# Editing a nanobody against an Escherichia SEL1-like repeat protein

A lysine on one helix of the target is the most distinctive residue of this site: the starting nanobody meets it with charged side chains, a hydrophobic side chain and its own backbone. The target is a SEL1-like repeat protein from Escherichia, possibly a single domain of it, and the site is almost entirely helical. All structures and binding outcomes described here are predictions, with no affinity measurements behind them.

Target sequence: MFYYEGLGGITVNKYKAIELLRKSATHGDPVAQHNLALIYSVGTKELPLDNKKAYAWFSAAYAHGLDKSVQYKLKMENRLTPEEFEKARILSKEYIEKYKN

Starting nanobody: QVQLVESGGGLVQAGGSLRLSCAASGSISSIDVVGWYRQAPGKQRDFLAVISSRLTTYYADSVKGRFTISRDNAKNTAYLQMNSLKVEDTAVYYCAADFVDTLGQFYWGQGTQVTVSS

In silico complex, binder last:
């Protein structure tokens, strides 16, 4: 017996949780930036995997004072092709400047 | 279970050098990213250096030029060469690493003491 209504409801609730995390990350909270990057690095139904965005958010977290984020940033770099890395590097510069507090 | 074991710590005079090792054991999976950290009494744990499997490195400004991180993938081991040591480098040194087939989990060693005397 399966309650697929819960899938839709679970998806909506997780979507709202991710949006709150995004709000905190865009206000410059390095812990929120790191946690948002973690979600992008694994992927969920609500926030599909995006290694370039994961790299950029880990880079922002590191630049904004969360030193542990540098190891995660390098893990994402290892997943990127040279073309993807160039795009991720540009995105990371944008995130660092735009979402600082 | 996976264990990271630091070695190479000890007592050294200021201006001297030490080489720390971080060996992964209990796993056949390769180290993906490995970093070195230190913690002096009463202080927060400080980042020092990190190296990826692609040999990309980052260094904290406080150690850039004096410390060099490297790795030997065949031995599943990372190293921290510390030159021109200062009394302020006295701390417990930790390595932290993840492995190619793990997702976002970093393992920490138990630390090795480095003491720099004047």
């Amino acid at each position: 017996m399966f309650y697929y209504e819960g899938l839709g409801g679970i998806t909506v609730n997780k979507y709202k949780a991710i949006e709150l995390l995004r709000k905190s990350a865009t206000h410059g909270d390095p812990v929120a930036q790191h946690n948002l990057a973690l979600i992008y690095s694994v992927g969920t139904k609500e926030l599909p995997l995006d290694n370039k965005k994961a790299y950029a958010w880990f880079s922002a977290a590191y630049a904004h004072g969360l030193d542990k984020s540098v190891q995660y940033k390098l893990k994402m770099e290892n997943r990127l092709t040279p073309e993807e890395f160039e795009k991720a590097r540009i995105l990371s510069k944008e995130y660092i400047e735009k979402y600082k507090n | 279970q996976v264990q990271l074991v630091e070695s190479g710590g000890g007592l050294v005079q200021a201006g001297g050098s030490l080489r720390l090792s971080c060996a992964a054991s209990g796993s056949i999976s390769s180290i993906d990213v490995v970093g070195w950290y230190r913690q002096a009494p009463g202080k927060q744990r400080d980042f020092l250096a990190v190296i990826s499997s692609r040999l990309t490195t980052y260094y904290a400004d406080s150690v850039k030029g004096r410390f060099t991180i490297s790795r030997d993938n065949a031995k599943n081991t990372a190293y921290l060469q510390m030159n021109s040591l200062k009394v302020e480098d006295t701390a417990v040194y930790y390595c932290a690493a993840d492995f190619v087939d793990t997702l976002g989990q970093f393992y920490w060693g138990q630390g090795t003491q480095v003491t720099v005397s004047s």

Numbering runs sequentially along each chain rather than following an antibody scheme. The lysine is target Lys75, and nearby Gln71, Leu74 and Asn78 also face the binder. Each variant is made from, and compared with, the best design so far, called the baseline.

## Asp98Glu

The predicted effect of Asp98Glu on affinity is severely detrimental. Binder Asp98, in CDR3, lies against target Lys75 and forms a salt bridge with it. Glutamate keeps the charge and adds only a methylene group, yet the variant cannot be placed reliably on the target. This suggests that the reach of the acid matters. The baseline is unchanged.

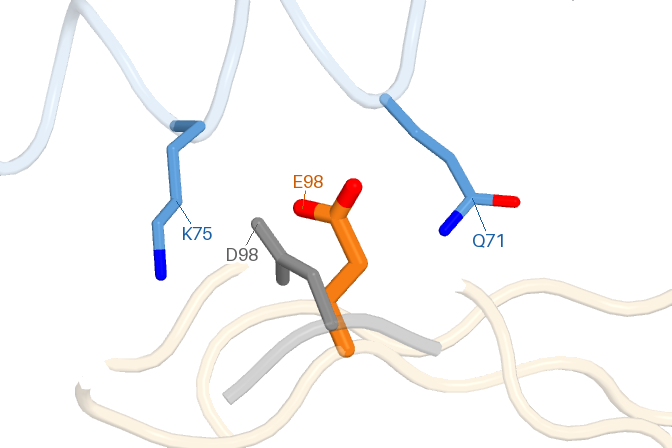
Asp98Glu beside target Gln71 and Lys75, with the old side chain in gray, the new one in orange and target residues in blue. Throughout, dashed lines are the polar contacts of just the one model drawn; a bond that most other predictions lack is treated as absent in the text.

## Thr56Arg and Gly104Phe

With Thr56Arg and Gly104Phe on the binder, predicted binding rises above the baseline. In CDR2, Thr56 rests on target Leu74 and hydrogen-bonds to Glu77, whereas Arg56 lies along Glu77 and forms a salt bridge with it. In CDR3, Gly104 only grazes target Tyr72 and Lys75, whereas Phe104 settles among Leu38, Ser41, Phe58, Tyr72, Lys75 and Met76. Binder Asp32 and Leu103 also close against Lys75.

Pairing opposite charges and filling a largely hydrophobic pocket are both plausible gains, but the credit cannot be divided between edits made together. Both enter the baseline.

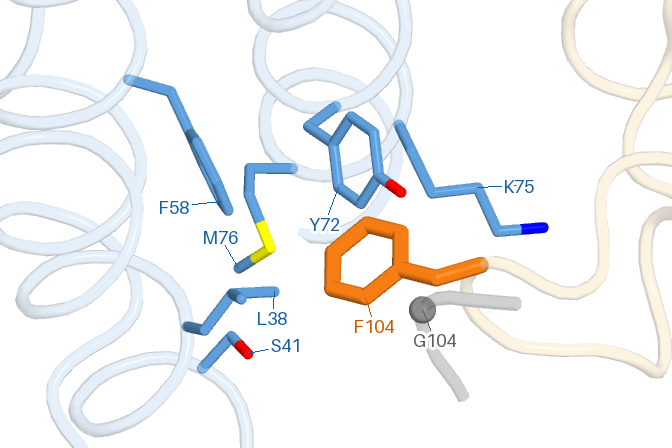
Gly104Phe among target Leu38, Ser41, Phe58, Tyr72, Lys75 and Met76.

## Thr102Ser

With Thr102Ser, predicted binding holds. This CDR3 residue hydrogen-bonds to target Lys75 through its backbone, which serine does equally, so the lost methyl group appears dispensable. Elsewhere, binder Leu103 gains contact with target Arg79, and binder Phe47 loses contact with target Tyr62. The baseline keeps Thr102.

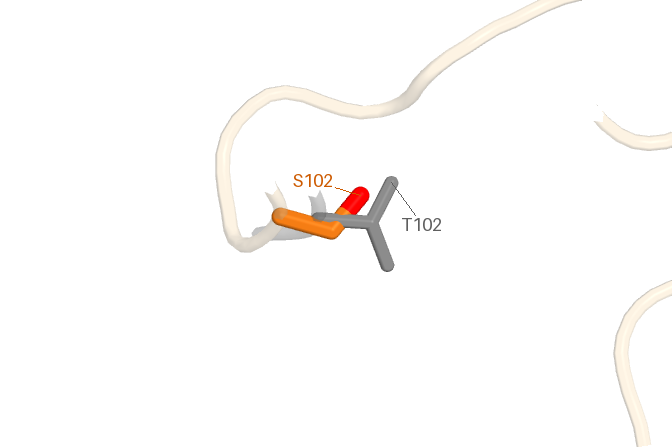
Thr102Ser, with no target residue close enough to be drawn.

## Arg54Tyr

The modelled interaction between the target and the Arg54Tyr variant suffers. Binder Arg54, in CDR2, rests on target Asn78 and hydrogen-bonds to the backbone of Glu77, Asn78 and Leu80, where a helix gives way to a loop. Tyrosine keeps only the packing against Asn78, while binder Leu103 and Phe47 shift as in the previous variant. Carbonyls at the end of a helix suit a positive group with several hydrogen-bond donors, which probably explains why a phenol is a poor substitute. Arg54 stays.

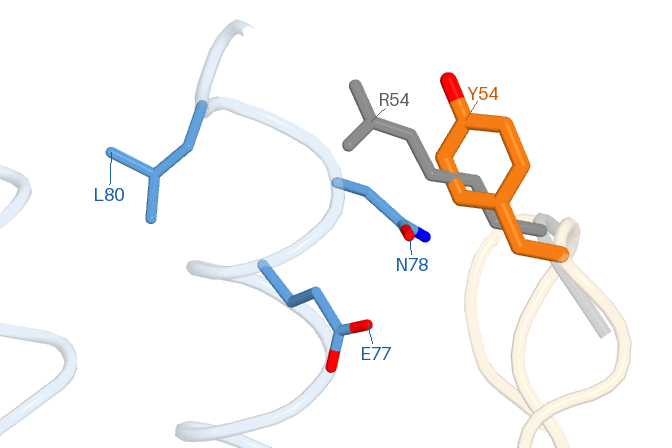
Arg54Tyr near target Glu77, Asn78 and Leu80.

## Ser53Thr and Arg54Tyr

The computed effect of Ser53Thr together with Arg54Tyr is detrimental. Tyr54 again lacks the bonds to the target backbone, and Thr53 merely brushes target Asn78, to which Ser53 is hydrogen-bonded. New contacts from binder Arg56 to target Leu74 and from binder Leu103 to target Arg79 do not compensate. Since Arg54Tyr is unfavorable alone, any separate cost of Ser53Thr remains uncertain. Neither edit is kept.

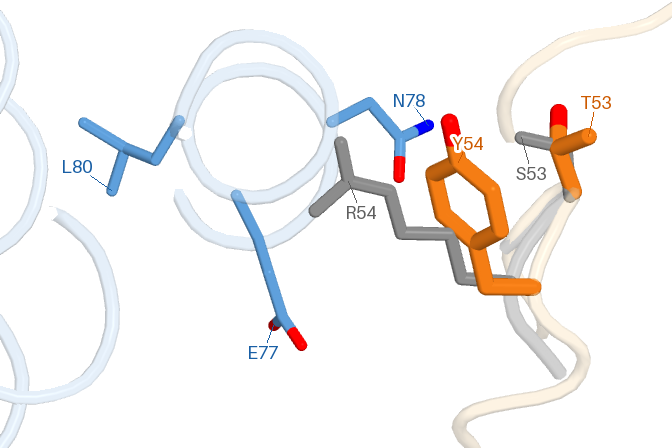
Ser53Thr and Arg54Tyr near target Glu77, Asn78 and Leu80.

## Phe104Tyr

Phe104Tyr sends predicted binding far below the baseline. The CDR3 ring stays in its pocket and gains a hydrogen bond to target Ser41, but it loses contact with target Phe58, and binder Leu103 comes away from target Lys75. The pocket probably has little room for a hydroxyl, and burying a polar group can cost more than a new hydrogen bond repays. Phe104 is retained.

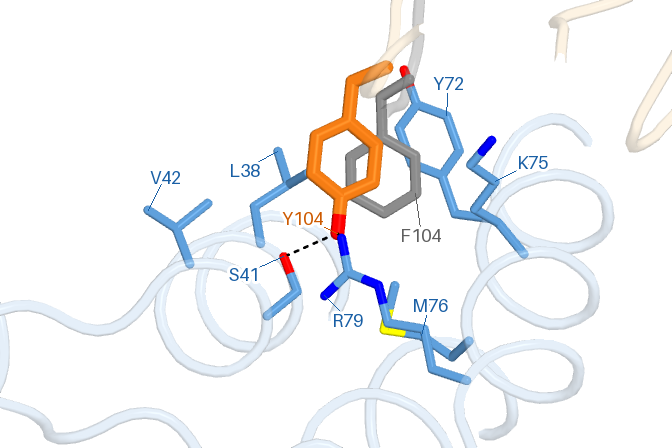
Phe104Tyr among target Leu38, Ser41, Val42, Tyr72, Lys75, Met76 and Arg79.

## Val34Tyr

With Val34Tyr, predicted binding worsens sharply. Binder Val34, in CDR1, has only marginal contact with target Gln71, and Tyr34 makes no lasting contact with the target. So small a change at the interface does not explain the result. This position usually points into the nanobody core, where a large ring might disturb the support of the binding loops. The edit is dropped.

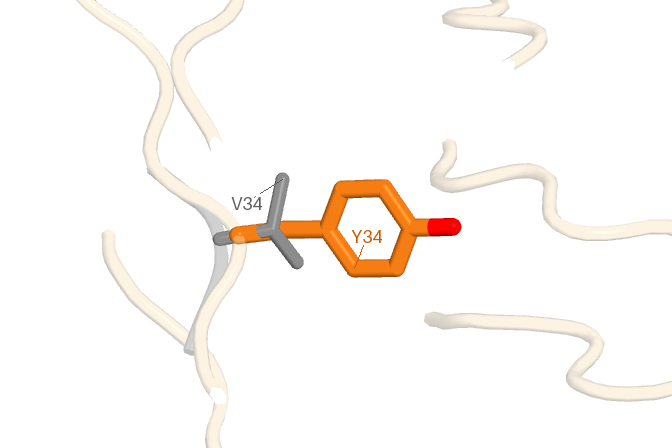
Val34Tyr, with no target residue near enough to be shown.

## Asp98Tyr

The interaction between the target and the Asp98Tyr variant is predicted to suffer greatly. Tyrosine removes the CDR3 charge that pairs with target Lys75 and adds a bulky ring, and no dependable bound arrangement emerges. Taken with Asp98Glu, this suggests that the position needs a side chain that is both short and acidic. Asp98 remains.

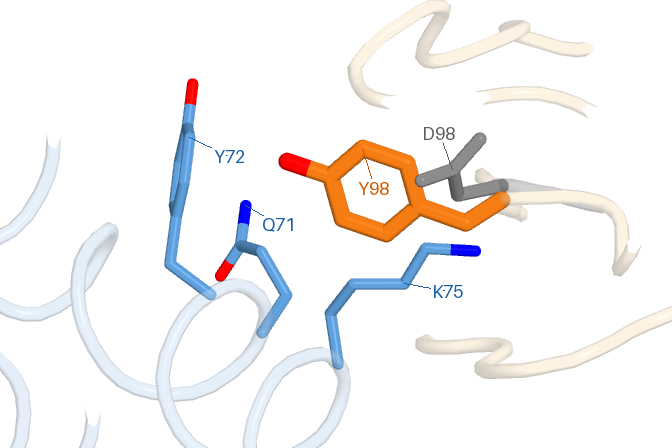
Asp98Tyr near target Gln71, Tyr72 and Lys75.

## Tyr58Ala

The expected effect of Tyr58Ala on affinity is beneficial. Binder Tyr58, in CDR2, lies against target Val70, Lys73 and Leu74 and hydrogen-bonds to Lys73. Alanine gives these up and only skims target Tyr62 and Val70, while binder Phe47 also loses contact with Tyr62. The contacts do not account for the gain, although the ring may have been crowding this edge of the interface. Ala58 joins the baseline.

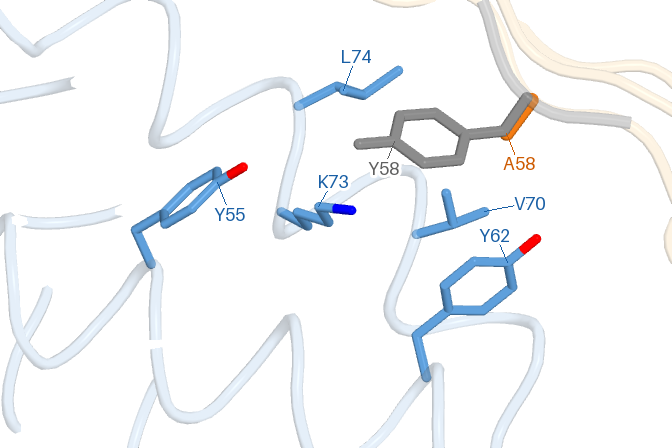
Tyr58Ala near target Tyr55, Tyr62, Val70, Lys73 and Leu74.

## Ala96Tyr

Ala96Tyr on the binder raises predicted binding over the baseline. Ala96, at the base of CDR3, reaches target Gln71 only through a backbone hydrogen bond, whereas Tyr96 both hydrogen-bonds to it and lies against it. Binder Tyr37 and Val50 give up their contacts with Gln71, and binder Arg56 gains one with target Phe85. Tyrosine seems to take over as a partner for the glutamine, offering a flat surface and a polar group in one uncharged side chain. The edit is carried forward.

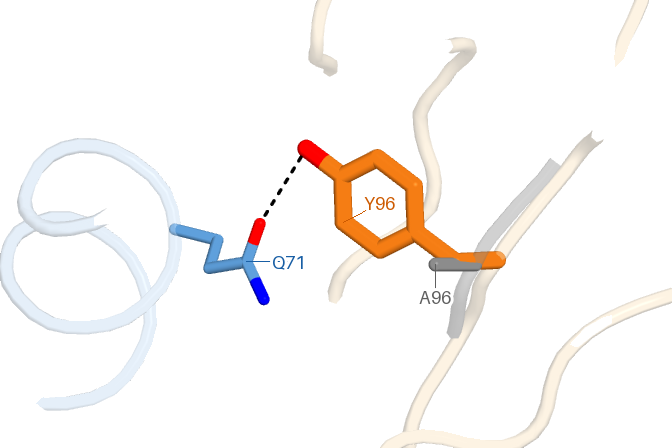
Ala96Tyr beside target Gln71.

## Arg56Lys

Under Arg56Lys, computed binding holds steady. Binder Arg56 now lies against target Leu74, Glu77 and Phe85, besides forming its salt bridge with Glu77. Lysine keeps only the salt bridge, which suggests that the extra packing contributes little and that either positive side chain serves. The baseline keeps arginine.

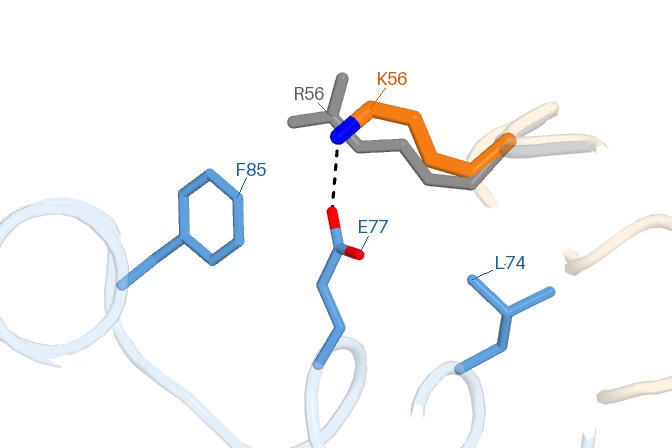
Arg56Lys near target Leu74, Glu77 and Phe85.

## Val100Ile

The modelled interaction between the target and the Val100Ile variant is essentially unaffected. Both side chains at this CDR3 position make only glancing contact with target Lys75, so the added carbon apparently finds nothing to fill. Val100 stays.

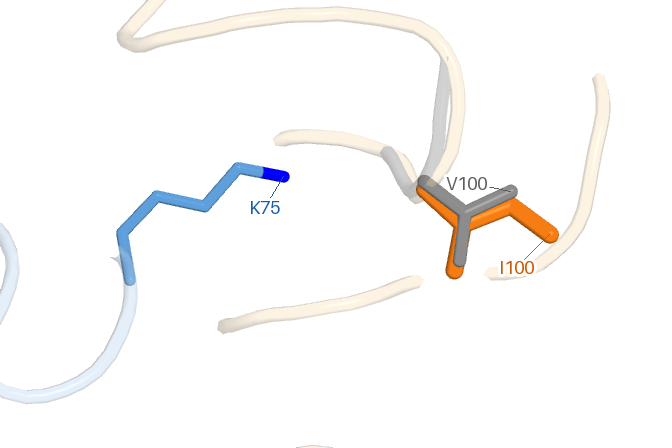
Val100Ile beside target Lys75.

## Tyr96Arg

The predicted effect of Tyr96Arg on affinity is detrimental. Like tyrosine, arginine lies against target Gln71 and hydrogen-bonds to it. It also adds a backbone hydrogen bond to Gln71, and binder Val33 and Tyr37 gain hydrogen bonds to the same residue. The contacts therefore do not explain the loss. One possibility is that a flexible, positive side chain is costly to confine near target Lys68. Tyr96 is retained.

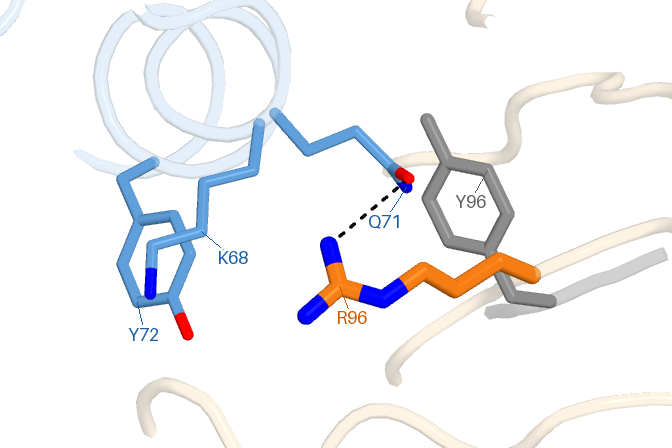
Tyr96Arg near target Lys68, Gln71 and Tyr72.

## Tyr59Glu

Tyr59Glu leaves predicted binding level with the baseline. Either residue at this CDR2 position scarcely reaches target Tyr62, and the loss of contact between binder Arg56 and target Leu74 has no evident cost. The position seems too peripheral for even a new charge to matter. The edit is not adopted.

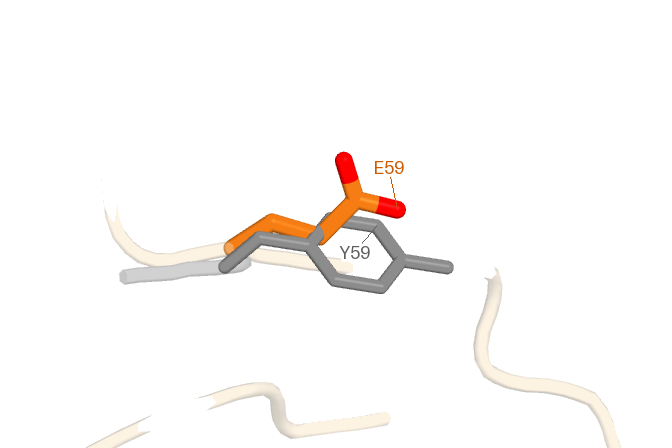
Tyr59Glu, with no target residue within drawing range.

## Val33Phe

With Val33Phe, computed binding worsens greatly. Binder Val33, in CDR1, fits against target Gln71, Leu74 and Lys75, and phenylalanine keeps only the latter two. Binder Val50 separates from target Val70 and Leu74, and binder Ser52 from Leu74. Meanwhile, framework Phe47 gains contact with target Lys68 and Gln71, and framework Tyr37 hydrogen-bonds to Gln71. The ring appears to act as a wedge, prying CDR2 off the helix. Val33 remains.

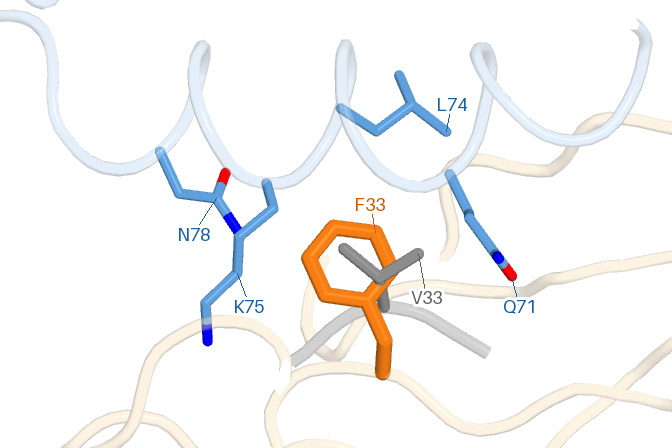
Val33Phe near target Gln71, Leu74, Lys75 and Asn78.

## Phe106Lys

The interaction between the target and the Phe106Lys variant is expected to suffer. Binder Phe106, in CDR3, covers target Gln71 and Tyr72, whereas lysine finds no stable contact. Binder Tyr96 also loses its hydrogen bond to Gln71, Asp32 its packing against target Lys75, and Arg56 its contact with target Phe85. Gains from binder Tyr37 and Val50 to Gln71, and from Asp32 to target Asn78, do not offset this. A flexible, charged chain probably cannot replace the ring's broad nonpolar face. Phe106 stays.

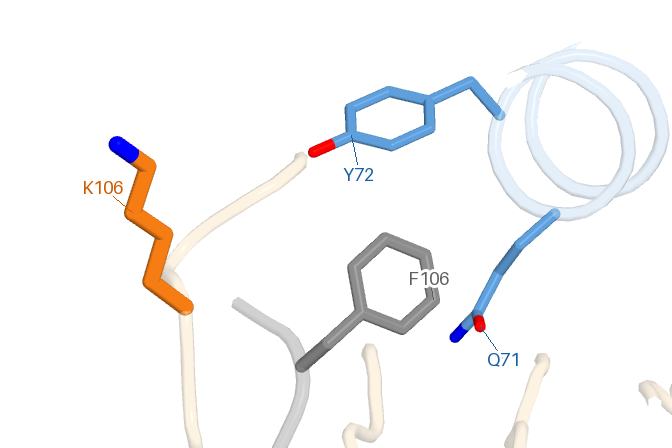
Phe106Lys near target Gln71 and Tyr72.

## Ser52Arg

The modelled effect of Ser52Arg on affinity is strongly detrimental. Binder Ser52, in CDR2, sits directly against target Leu74, and with arginine there the complex cannot be modelled with any certainty. A long, charged side chain probably has no room against this hydrophobic surface. The baseline stands.

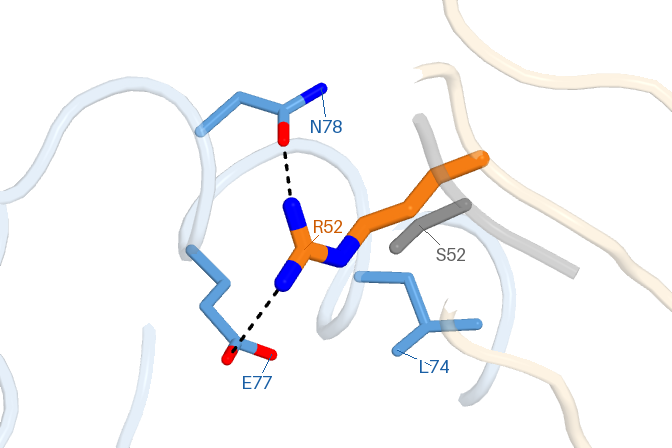
Ser52Arg near target Leu74, Glu77 and Asn78.

## The resulting design

The best design overall carries Thr56Arg, Tyr58Ala, Ala96Tyr and Gly104Phe. It is predicted to bind far better than the starting nanobody, and its interface is modelled with confidence.

Final nanobody: QVQLVESGGGLVQAGGSLRLSCAASGSISSIDVVGWYRQAPGKQRDFLAVISSRLRTAYADSVKGRFTISRDNAKNTAYLQMNSLKVEDTAVYYCYADFVDTLFQFYWGQGTQVTVSS

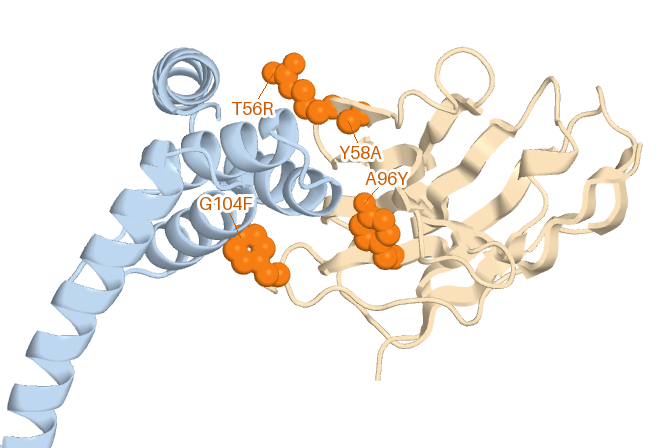
The final complex, with the target in pale blue, the binder in pale orange and the side chains that differ from the start as orange spheres.

## What the target wants from a binder

The predictions favor a binder that surrounds target Lys75, with short acidic side chains at positions 32 and 98 and backbone hydrogen bonds from positions 99 and 102. They also favor uncharged aromatic residues in CDR3: Phe104 in the pocket lined by target Leu38, Phe58, Tyr72 and Met76, Phe106 over target Gln71 and Tyr72, and Tyr96 against Gln71.

In CDR2, the preferred arrangement has Arg54 bonding to the target backbone at the end of the helix, Ser53 bonding to target Asn78, and arginine or lysine at 56 opposite target Glu77. Compact side chains suit binder positions 33 and 52, which face target Leu74, and alanine is preferred to tyrosine at 58. Binder positions 59, 100 and 102 tolerate the substitutions tried.

The predictions argue against bulk at binder positions 33, 34 and 52, a longer or aromatic residue at 98, tyrosine at 54 or 104, and positive charge at 96 or 106. On this surface, an added hydrogen bond appears worthwhile only when the side chain that brings it also fits.